Mutating a nanobody against a Paraburkholderia DUF1488 protein

The target was a DUF1488 family protein from Paraburkholderia, or possibly one domain of it. Its binding site lay mainly on strands and adjoining loops, with a helix alongside. All structures and binding effects described here were predicted by computation, and none was measured.

Target sequence: MFDVPLLHIEDDVLFSYQIGGRVHQIQVTAQCLSAIFRSDGSQEGNEISVRENAEQILRVASDKVMRGALSPVRVNATDF

Starting nanobody: EVQLVESGGGLVQAGGSLRLSCVASGITSGLDHMAWYRQPPGNERDWVATISDDRTSYADSVKGRFTVSRDNAKNTLYLQMNSLEPEDTATYYCWDLDRAIWGQGTLVTVSS

Predicted structure:
Amino acid sequence: MFDVPLLHIEDDVLFSYQIGGRVHQIQVTAQCLSAIFRSDGSQEGNEISVRENAEQILRVASDKVMRGALSPVRVNATDF
Amino acid sequence: EVQLVESGGGLVQAGGSLRLSCVASGITSGLDHMAWYRQPPGNERDWVATISDDRTSYADSVKGRFTVSRDNAKNTLYLQMNSLEPEDTATYYCWDLDRAIWGQGTLVTVSS
């Protein structure tokens, strides 16, 4: 169960997660939520989309961190 | 070492106002990505408002009644709550995204 606090800003969702022993800020963009995860854009829809697709989101974020991405690590539609 | 302490909660009648404060101690940089959450008695902790850089967002249930702001010189986050309703009764928490820490909470009780 993906259970971290989710911070909403406009239609993006931000959260903190530990990757490689360090806390990173991860930003799931509104475009990713709507186009990839089919969220309806509501707060509830965006939360459900992030929590249900957390493994996929974290895989993308972890890969970017390993390639040197700095926080906030963006998970965008183009990453899928 | 870094701590968030909320204050300003209390008992208020419906229609009233309160301003909550969240003071950060032990930090050397600003409060760039902060949020307010609330936990009504017997319920889950719900997102209320975000301030991220200079942008703000609000849950539908508080939009137009609550205003989040911050004073980086004082390392303090604020929540101005107007037109309070009994359903606003909750323990209010601040959350610092960058540091992944919660405050201790401050209780707000709105009586009818």

Residues are numbered sequentially along each chain, not by an antibody scheme. In the starting model, the nanobody's framework met target P5, L6, L7, H8 and Q43. Its CDR2 loop lay along target L7 to E10, and CDR3 reached target P5, L7, L14 to S16 and Q25. This design served as the first lead. Every mutation was in the binder, and each candidate was built on the current lead and compared with it.

1. The first candidate was S29I+D53G+L97N. S29 in CDR1 and D53 in CDR2 had no steady target contact. L97 in CDR3 rested against target L7, L14, F15, S16 and Q25, and its backbone hydrogen-bonded to S16. Swapping these in left a far weaker predicted binder, with no reliable pose. The mutations were dropped, and none could be blamed individually.

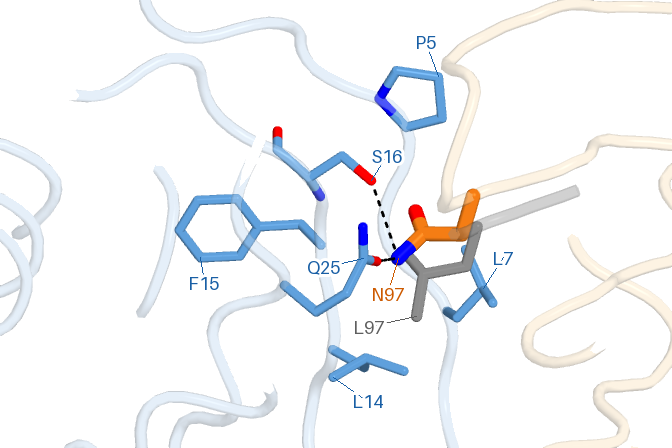
L97N beside target L7, L14, F15, S16 and Q25, with the old side chain gray, the new one orange and target residues blue. The close-ups each come from a single predicted structure, whose polar contacts are dashed; the discussion ignores those that don't recur across predictions.

2. T28S+G30N+L97F changed two CDR1 residues that lacked steady contacts, along with the same well-packed leucine. With these engineered in, the target was predicted to find the nanobody a much looser partner. No dependable pose emerged. Phenylalanine may have crowded the site, or losing glycine may have strained CDR1.

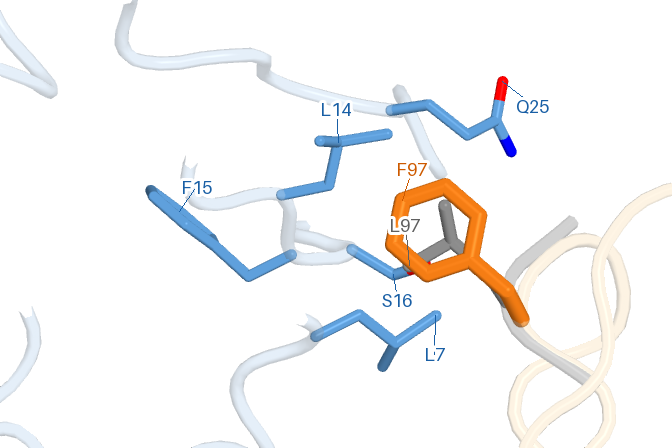
L97F among target L7, L14, F15, S16 and Q25.

3. D98N altered a CDR3 residue whose backbone hydrogen-bonded to target Q25. Under this mutation, predicted affinity went up, and the candidate became the current lead. N98 made the same backbone bond, so the contacts did not explain the gain. A neutral amide may have been easier than a charged carboxylate to shield from water.

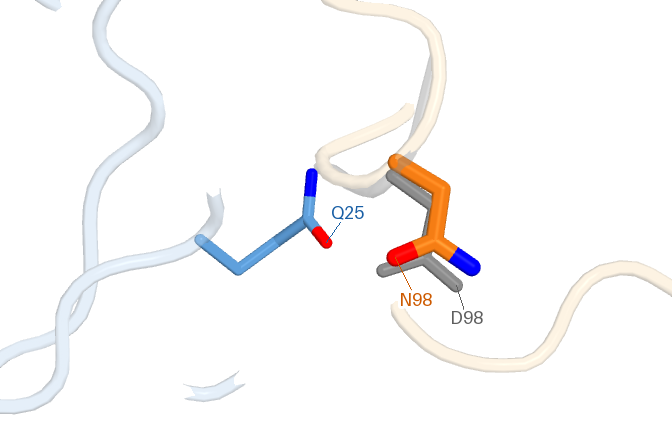
D98N next to target Q25.

4. R55A shortened a CDR2 arginine that lay against target I9 and formed a salt bridge with target E10. The swap produced a much weaker binder in the prediction, and no trustworthy pose. Alanine has neither arginine's reach nor its positive charge, and one or both probably mattered beside the acidic E10.

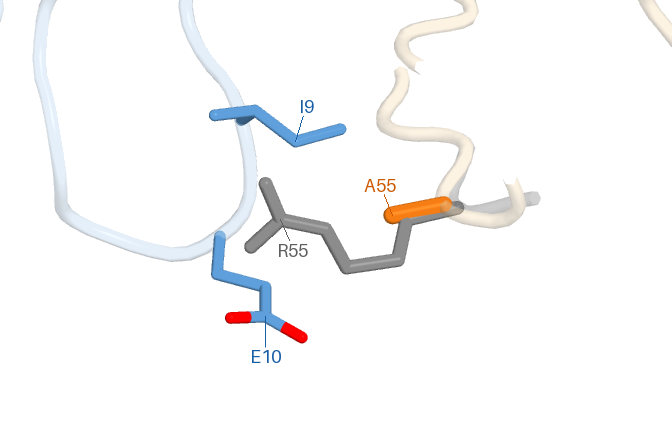
R55A with target I9 and E10, the variant overlaid on the earlier design's pose.

5. R55Y+T56P+L97H replaced that arginine, its neighbor T56, which grazed target I9, and the leucine lying between target L7 and Q25. The target was expected to find this a far looser partner. The model could not place it with confidence. Lost charge, a proline constraining CDR2 and a ring at position 97 were all possible causes.

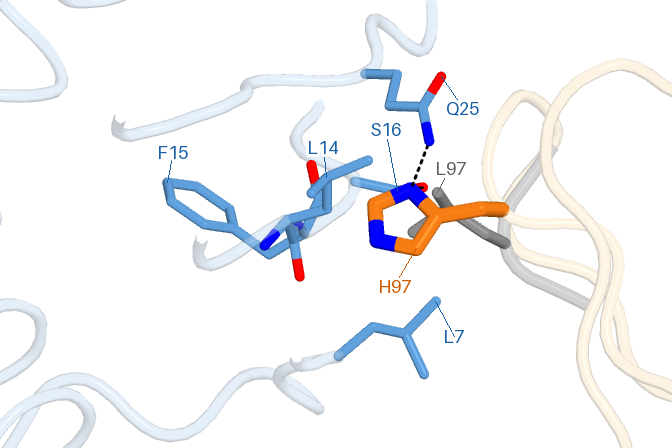
L97H among target L7, L14, F15, S16 and Q25.

6. S52L enlarged a small, polar CDR2 residue touching target I9. Computed affinity rose, and the current lead now carried D98N+S52L. L52 also touched I9, probably offering it a better hydrophobic surface. Elsewhere, binder H33 and N98 gained hydrogen bonds to target Q25, and binder W47 took up contact with target L7 while leaving Q43. Binder T50 came away from target I9, and W95 from target L7.

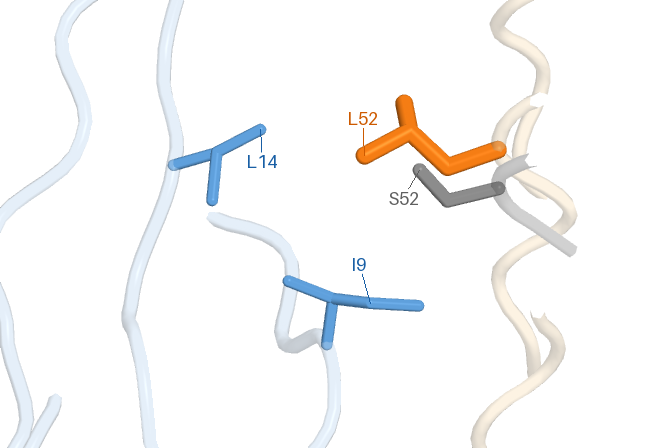
S52L near target I9 and L14.

7. R55I+S57N+N98T changed the arginine paired with target E10, a CDR2 serine that touched target I9 and bonded to the E10 backbone, and the asparagine bonded to target Q25. These swaps gave a far weaker modelled binder. I55 still touched I9 and N57 kept the serine's contacts, but the salt bridge was gone and T98 only brushed target V23 and Q25. Losing both the charge and the Q25 bond was a plausible cause.

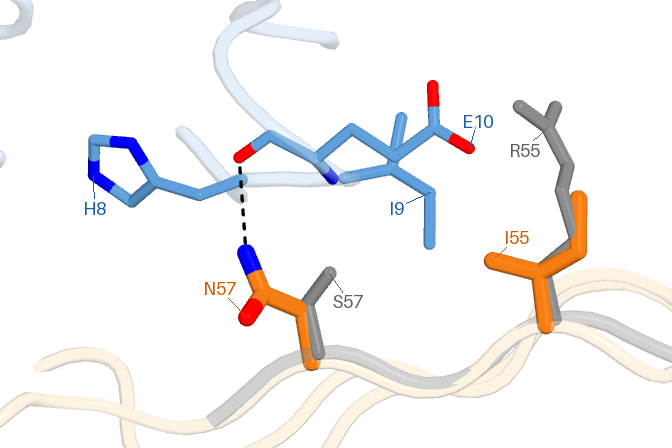
S57N and R55I along target H8, I9 and E10.

8. R55K put a different basic residue in place of the arginine contacting target I9 and E10. The target was predicted to find it an essentially unchanged partner, and the current lead stayed. K55 touched I9 without forming the salt bridge, while binder T50 and L97 regained target I9 and L14, respectively. Set beside R55A, this suggested that a long, positive side chain mattered more than the salt bridge itself.

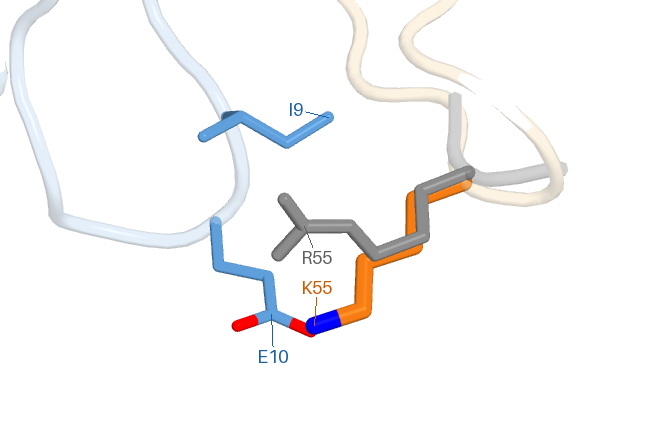
R55K beside target I9 and E10.

9. S57K+L97D+N98R placed charges at the serine bonded to the target E10 backbone, the leucine against target L7 and the asparagine bonded to target Q25. Predicted affinity went down, and the nanobody adopted a different pose. K57 formed salt bridges with target E10 and D12, D97 paired with target K64 but lay near the like-charged D79, and R98 skimmed target R67. The largely uncharged patch that CDR3 had occupied probably suited these charges poorly.

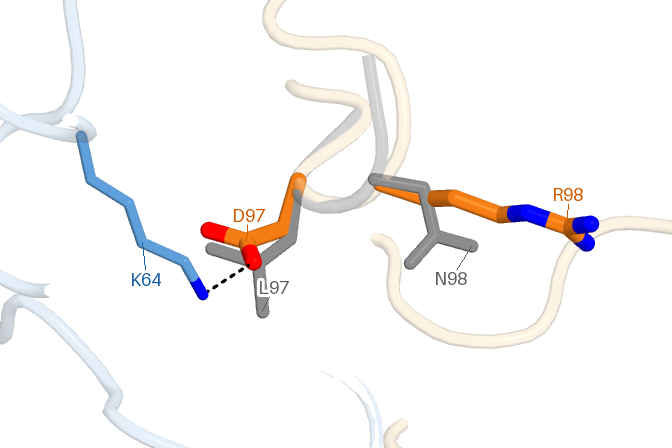
L97D and N98R with target K64, the old binder overlaid on the new pose.

10. T50W+R55Y+L97T altered a CDR2 threonine hydrogen-bonded to the target H8 backbone, the arginine at target E10 and the leucine at target L7. Swapping them in made the binder much weaker by prediction, with no credible pose. Tryptophan removed a hydroxyl and added considerable bulk, though the other mutations could also have been responsible.

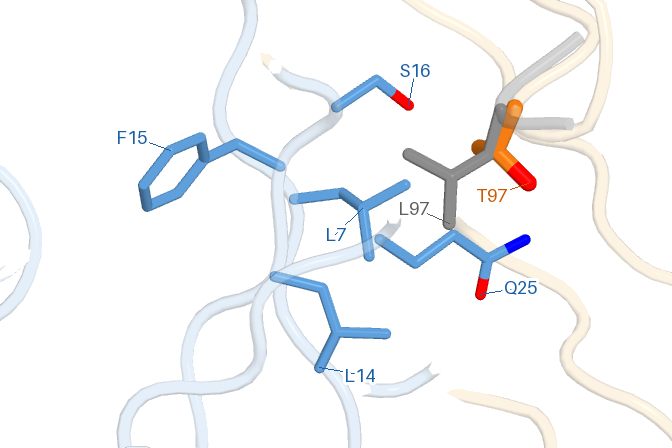
L97T with target L7, L14, F15, S16 and Q25, the variant overlaid on the earlier design's pose.

11. L52R+D53G+L97N changed the leucine on target I9, its non-contacting neighbor and the leucine on target L7. The target was predicted to find this nanobody a far looser partner, and its placement was uncertain. Arginine may have been a poor match for the hydrophobic I9. The candidate also shared D53G+L97N with the first, which raised suspicion of that pair without separating its members.

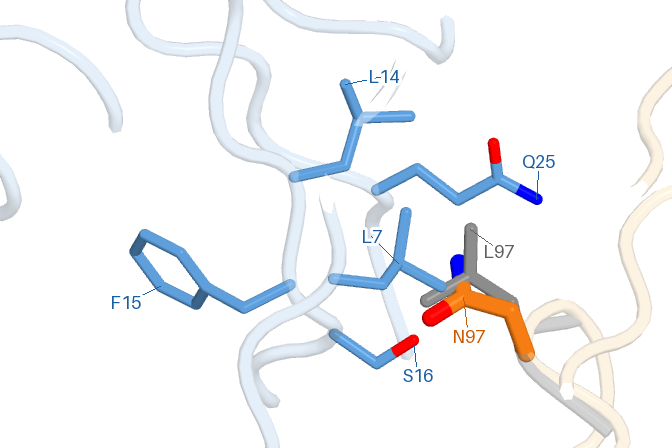
L97N with target L7, L14, F15, S16 and Q25, the variant overlaid on the earlier design's pose.

12. L97Y put an aromatic ring in place of the leucine touching target L7, F15, S16 and Q25. Modelled affinity fell. Y97 kept those contacts, reached target L14 and hydrogen-bonded to the backbones of target F15 and I26. However, binder H33 lost its bond to target Q25, N98 was left with a backbone bond to it, and binder S57 let go of target E10. The larger side chain apparently gained its contacts at the expense of others.

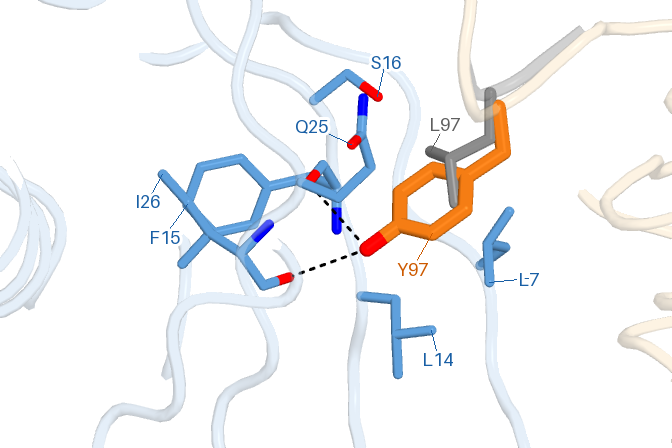
L97Y among target L7, L14, F15, S16, Q25 and I26.

13. S29V+H33V+L97N changed the non-contacting S29, a CDR1 histidine that touched and hydrogen-bonded to target Q25, and the leucine spanning target L7 to Q25. With these swaps the binder ended up stronger in the prediction and became the current lead. V29 made no steady contact, and V33 settled against target L7. N97 kept the L7 contact and the backbone bond to target S16, and added hydrogen bonds to S16 and Q25. Binder T50 gained contact with target I9 as R55 lost it. Valine on the hydrophobic residue and an amide on the polar ones looked complementary, but no single mutation could be credited. Evidently L97N was acceptable in some settings, which left D53G more suspect in the earlier candidates.

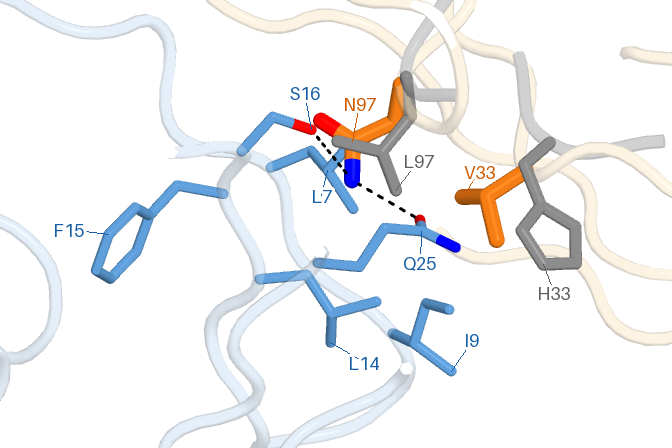
L97N and H33V with target L7, I9, L14, F15, S16 and Q25.

14. G30S+N97D+N98D altered the non-contacting G30 and the two asparagines, which between them bonded to target S16 and Q25. The target was expected to find this a much looser partner. The pose changed: D97 paired with target K64, D98 hydrogen-bonded to target T78, and both sat near the acidic target D79, while S30 made no steady contact. Carboxylates cannot donate hydrogen bonds as amides do, which may have cost CDR3 its site.

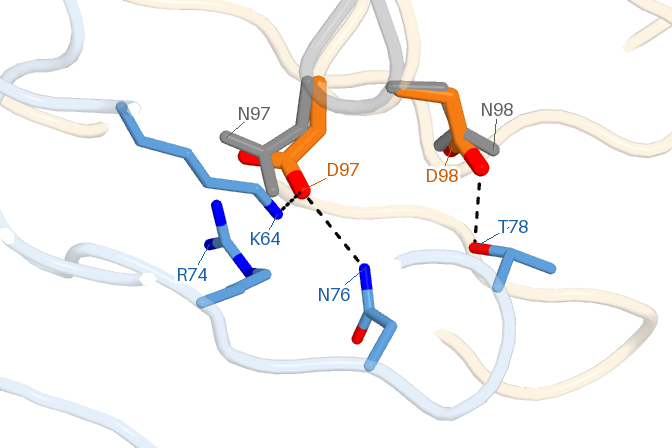
N97D and N98D with target K64, R74, N76 and T78, the old binder overlaid on the new pose.

15. Y58A+N98L+A100S changed a CDR2 tyrosine whose backbone bonded to target Q43, the asparagine bonded to target Q25, and a CDR3 alanine grazing target S16 and V23. Under these mutations, computed affinity declined. A58 and S100 kept their predecessors' contacts, whereas L98 touched Q25 without a hydrogen bond. That was the most visible loss, although removing the tyrosine ring may also have contributed.

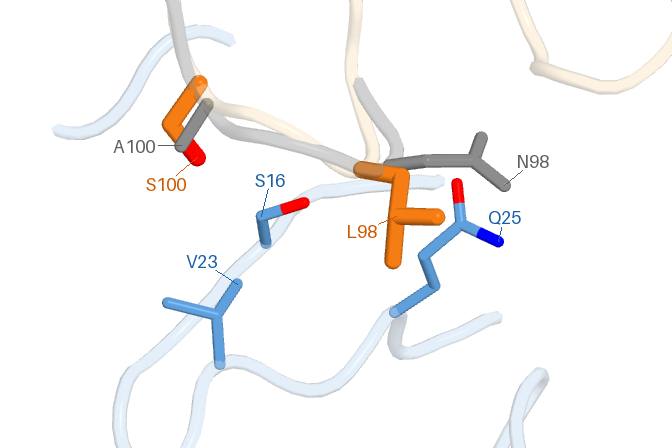
N98L and A100S near target S16, V23 and Q25.

16. S57L replaced the serine hydrogen-bonded to the target E10 backbone. This swap yielded a far weaker predicted binder that could not be reliably positioned. Leucine's side chain cannot make that bond, and its bulk probably fitted poorly against the target backbone.

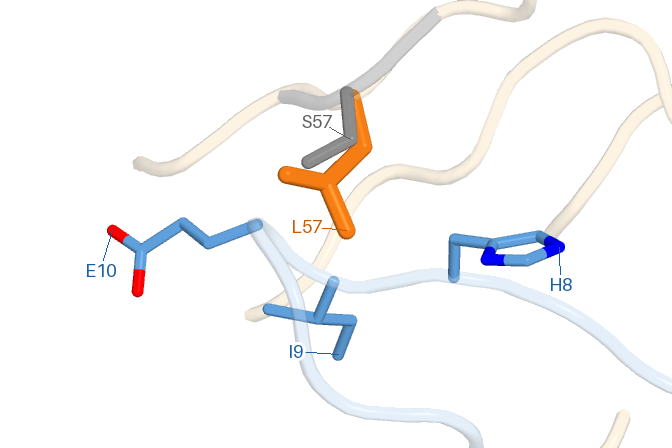
S57L with target H8, I9 and E10, the variant overlaid on the earlier design's pose.

17. V33T added a hydroxyl, with little change of shape, to the residue resting on target L7. The target was predicted to find it about as tight a partner as the current lead, which was retained. T33 kept the L7 contact and hydrogen-bonded to target Q25, while binder N98 no longer packed against Q25. The gain and loss may have cancelled.

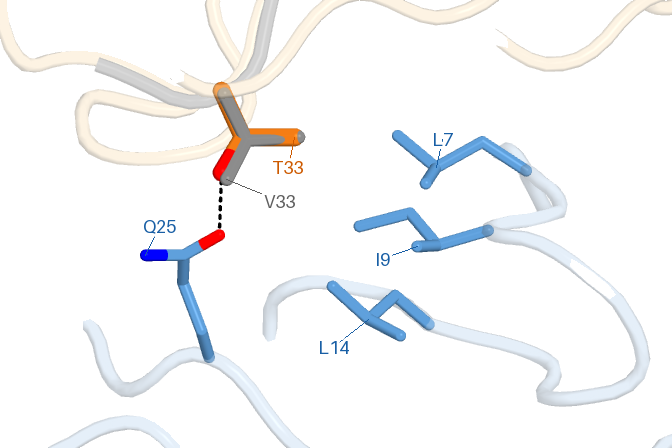
V33T near target L7, I9, L14 and Q25.

18. T50V removed the hydroxyl from the threonine that touched target L7 and I9 and bonded to the target H8 backbone. Predicted affinity dropped sharply. V50 kept the packing but lost the bond. Binder S57 switched from the target E10 backbone to that of H8, and binder Y37 gained contact with target L7 as V33 lost it. Since valine and threonine are so similar in shape, the hydroxyl was probably an important anchor.

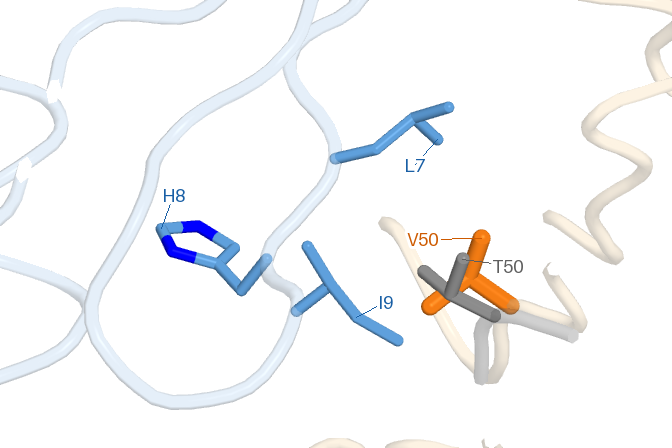
T50V along target L7, H8 and I9.

The best design overall was candidate 13, carrying S29V+H33V+S52L+L97N+D98N. It was predicted to bind far better than the starting nanobody, with a confidently modelled interface.

Final nanobody: EVQLVESGGGLVQAGGSLRLSCVASGITVGLDVMAWYRQPPGNERDWVATILDDRTSYADSVKGRFTVSRDNAKNTLYLQMNSLEPEDTATYYCWDNNRAIWGQGTLVTVSS

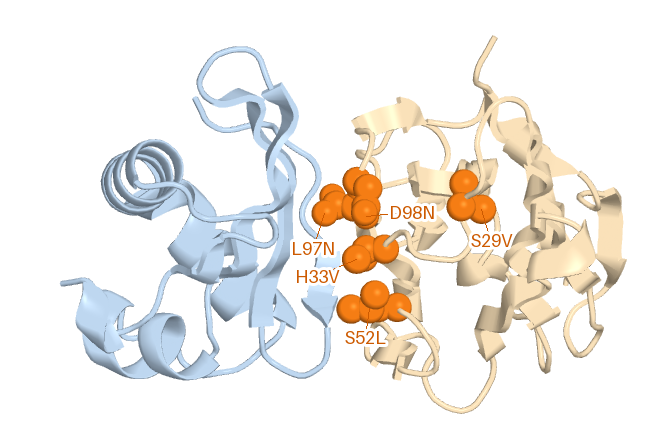
The whole final complex, with the target pale blue, the binder pale orange and side chains differing from the start as orange spheres.

The predictions favored a binder that hydrogen-bonded to the target backbone while covering the hydrophobic side chains alongside it. Binder Y37, T50 and S57 bonded to the backbones of target L6, H8 and E10, and small hydroxyl-bearing residues were preferred at 50 and 57. Leucine at binder position 52 suited target I9, valine or threonine at 33 suited target L7, and a long, basic residue at 55 suited target E10. Neutral amides at binder positions 97 and 98 served target S16 and Q25. Binder W47, W95 and W102 covered target P5, L7 and H8, though these tryptophans were never varied.

The predictions argued against hydrophobic replacements at binder positions 50 and 57, loss of the basic side chain at 55, tyrosine at 97 and aspartate at 98. Charge at 97 and glycine at 53 also appeared only in poorer candidates, but always alongside other mutations, so those cautions were less certain.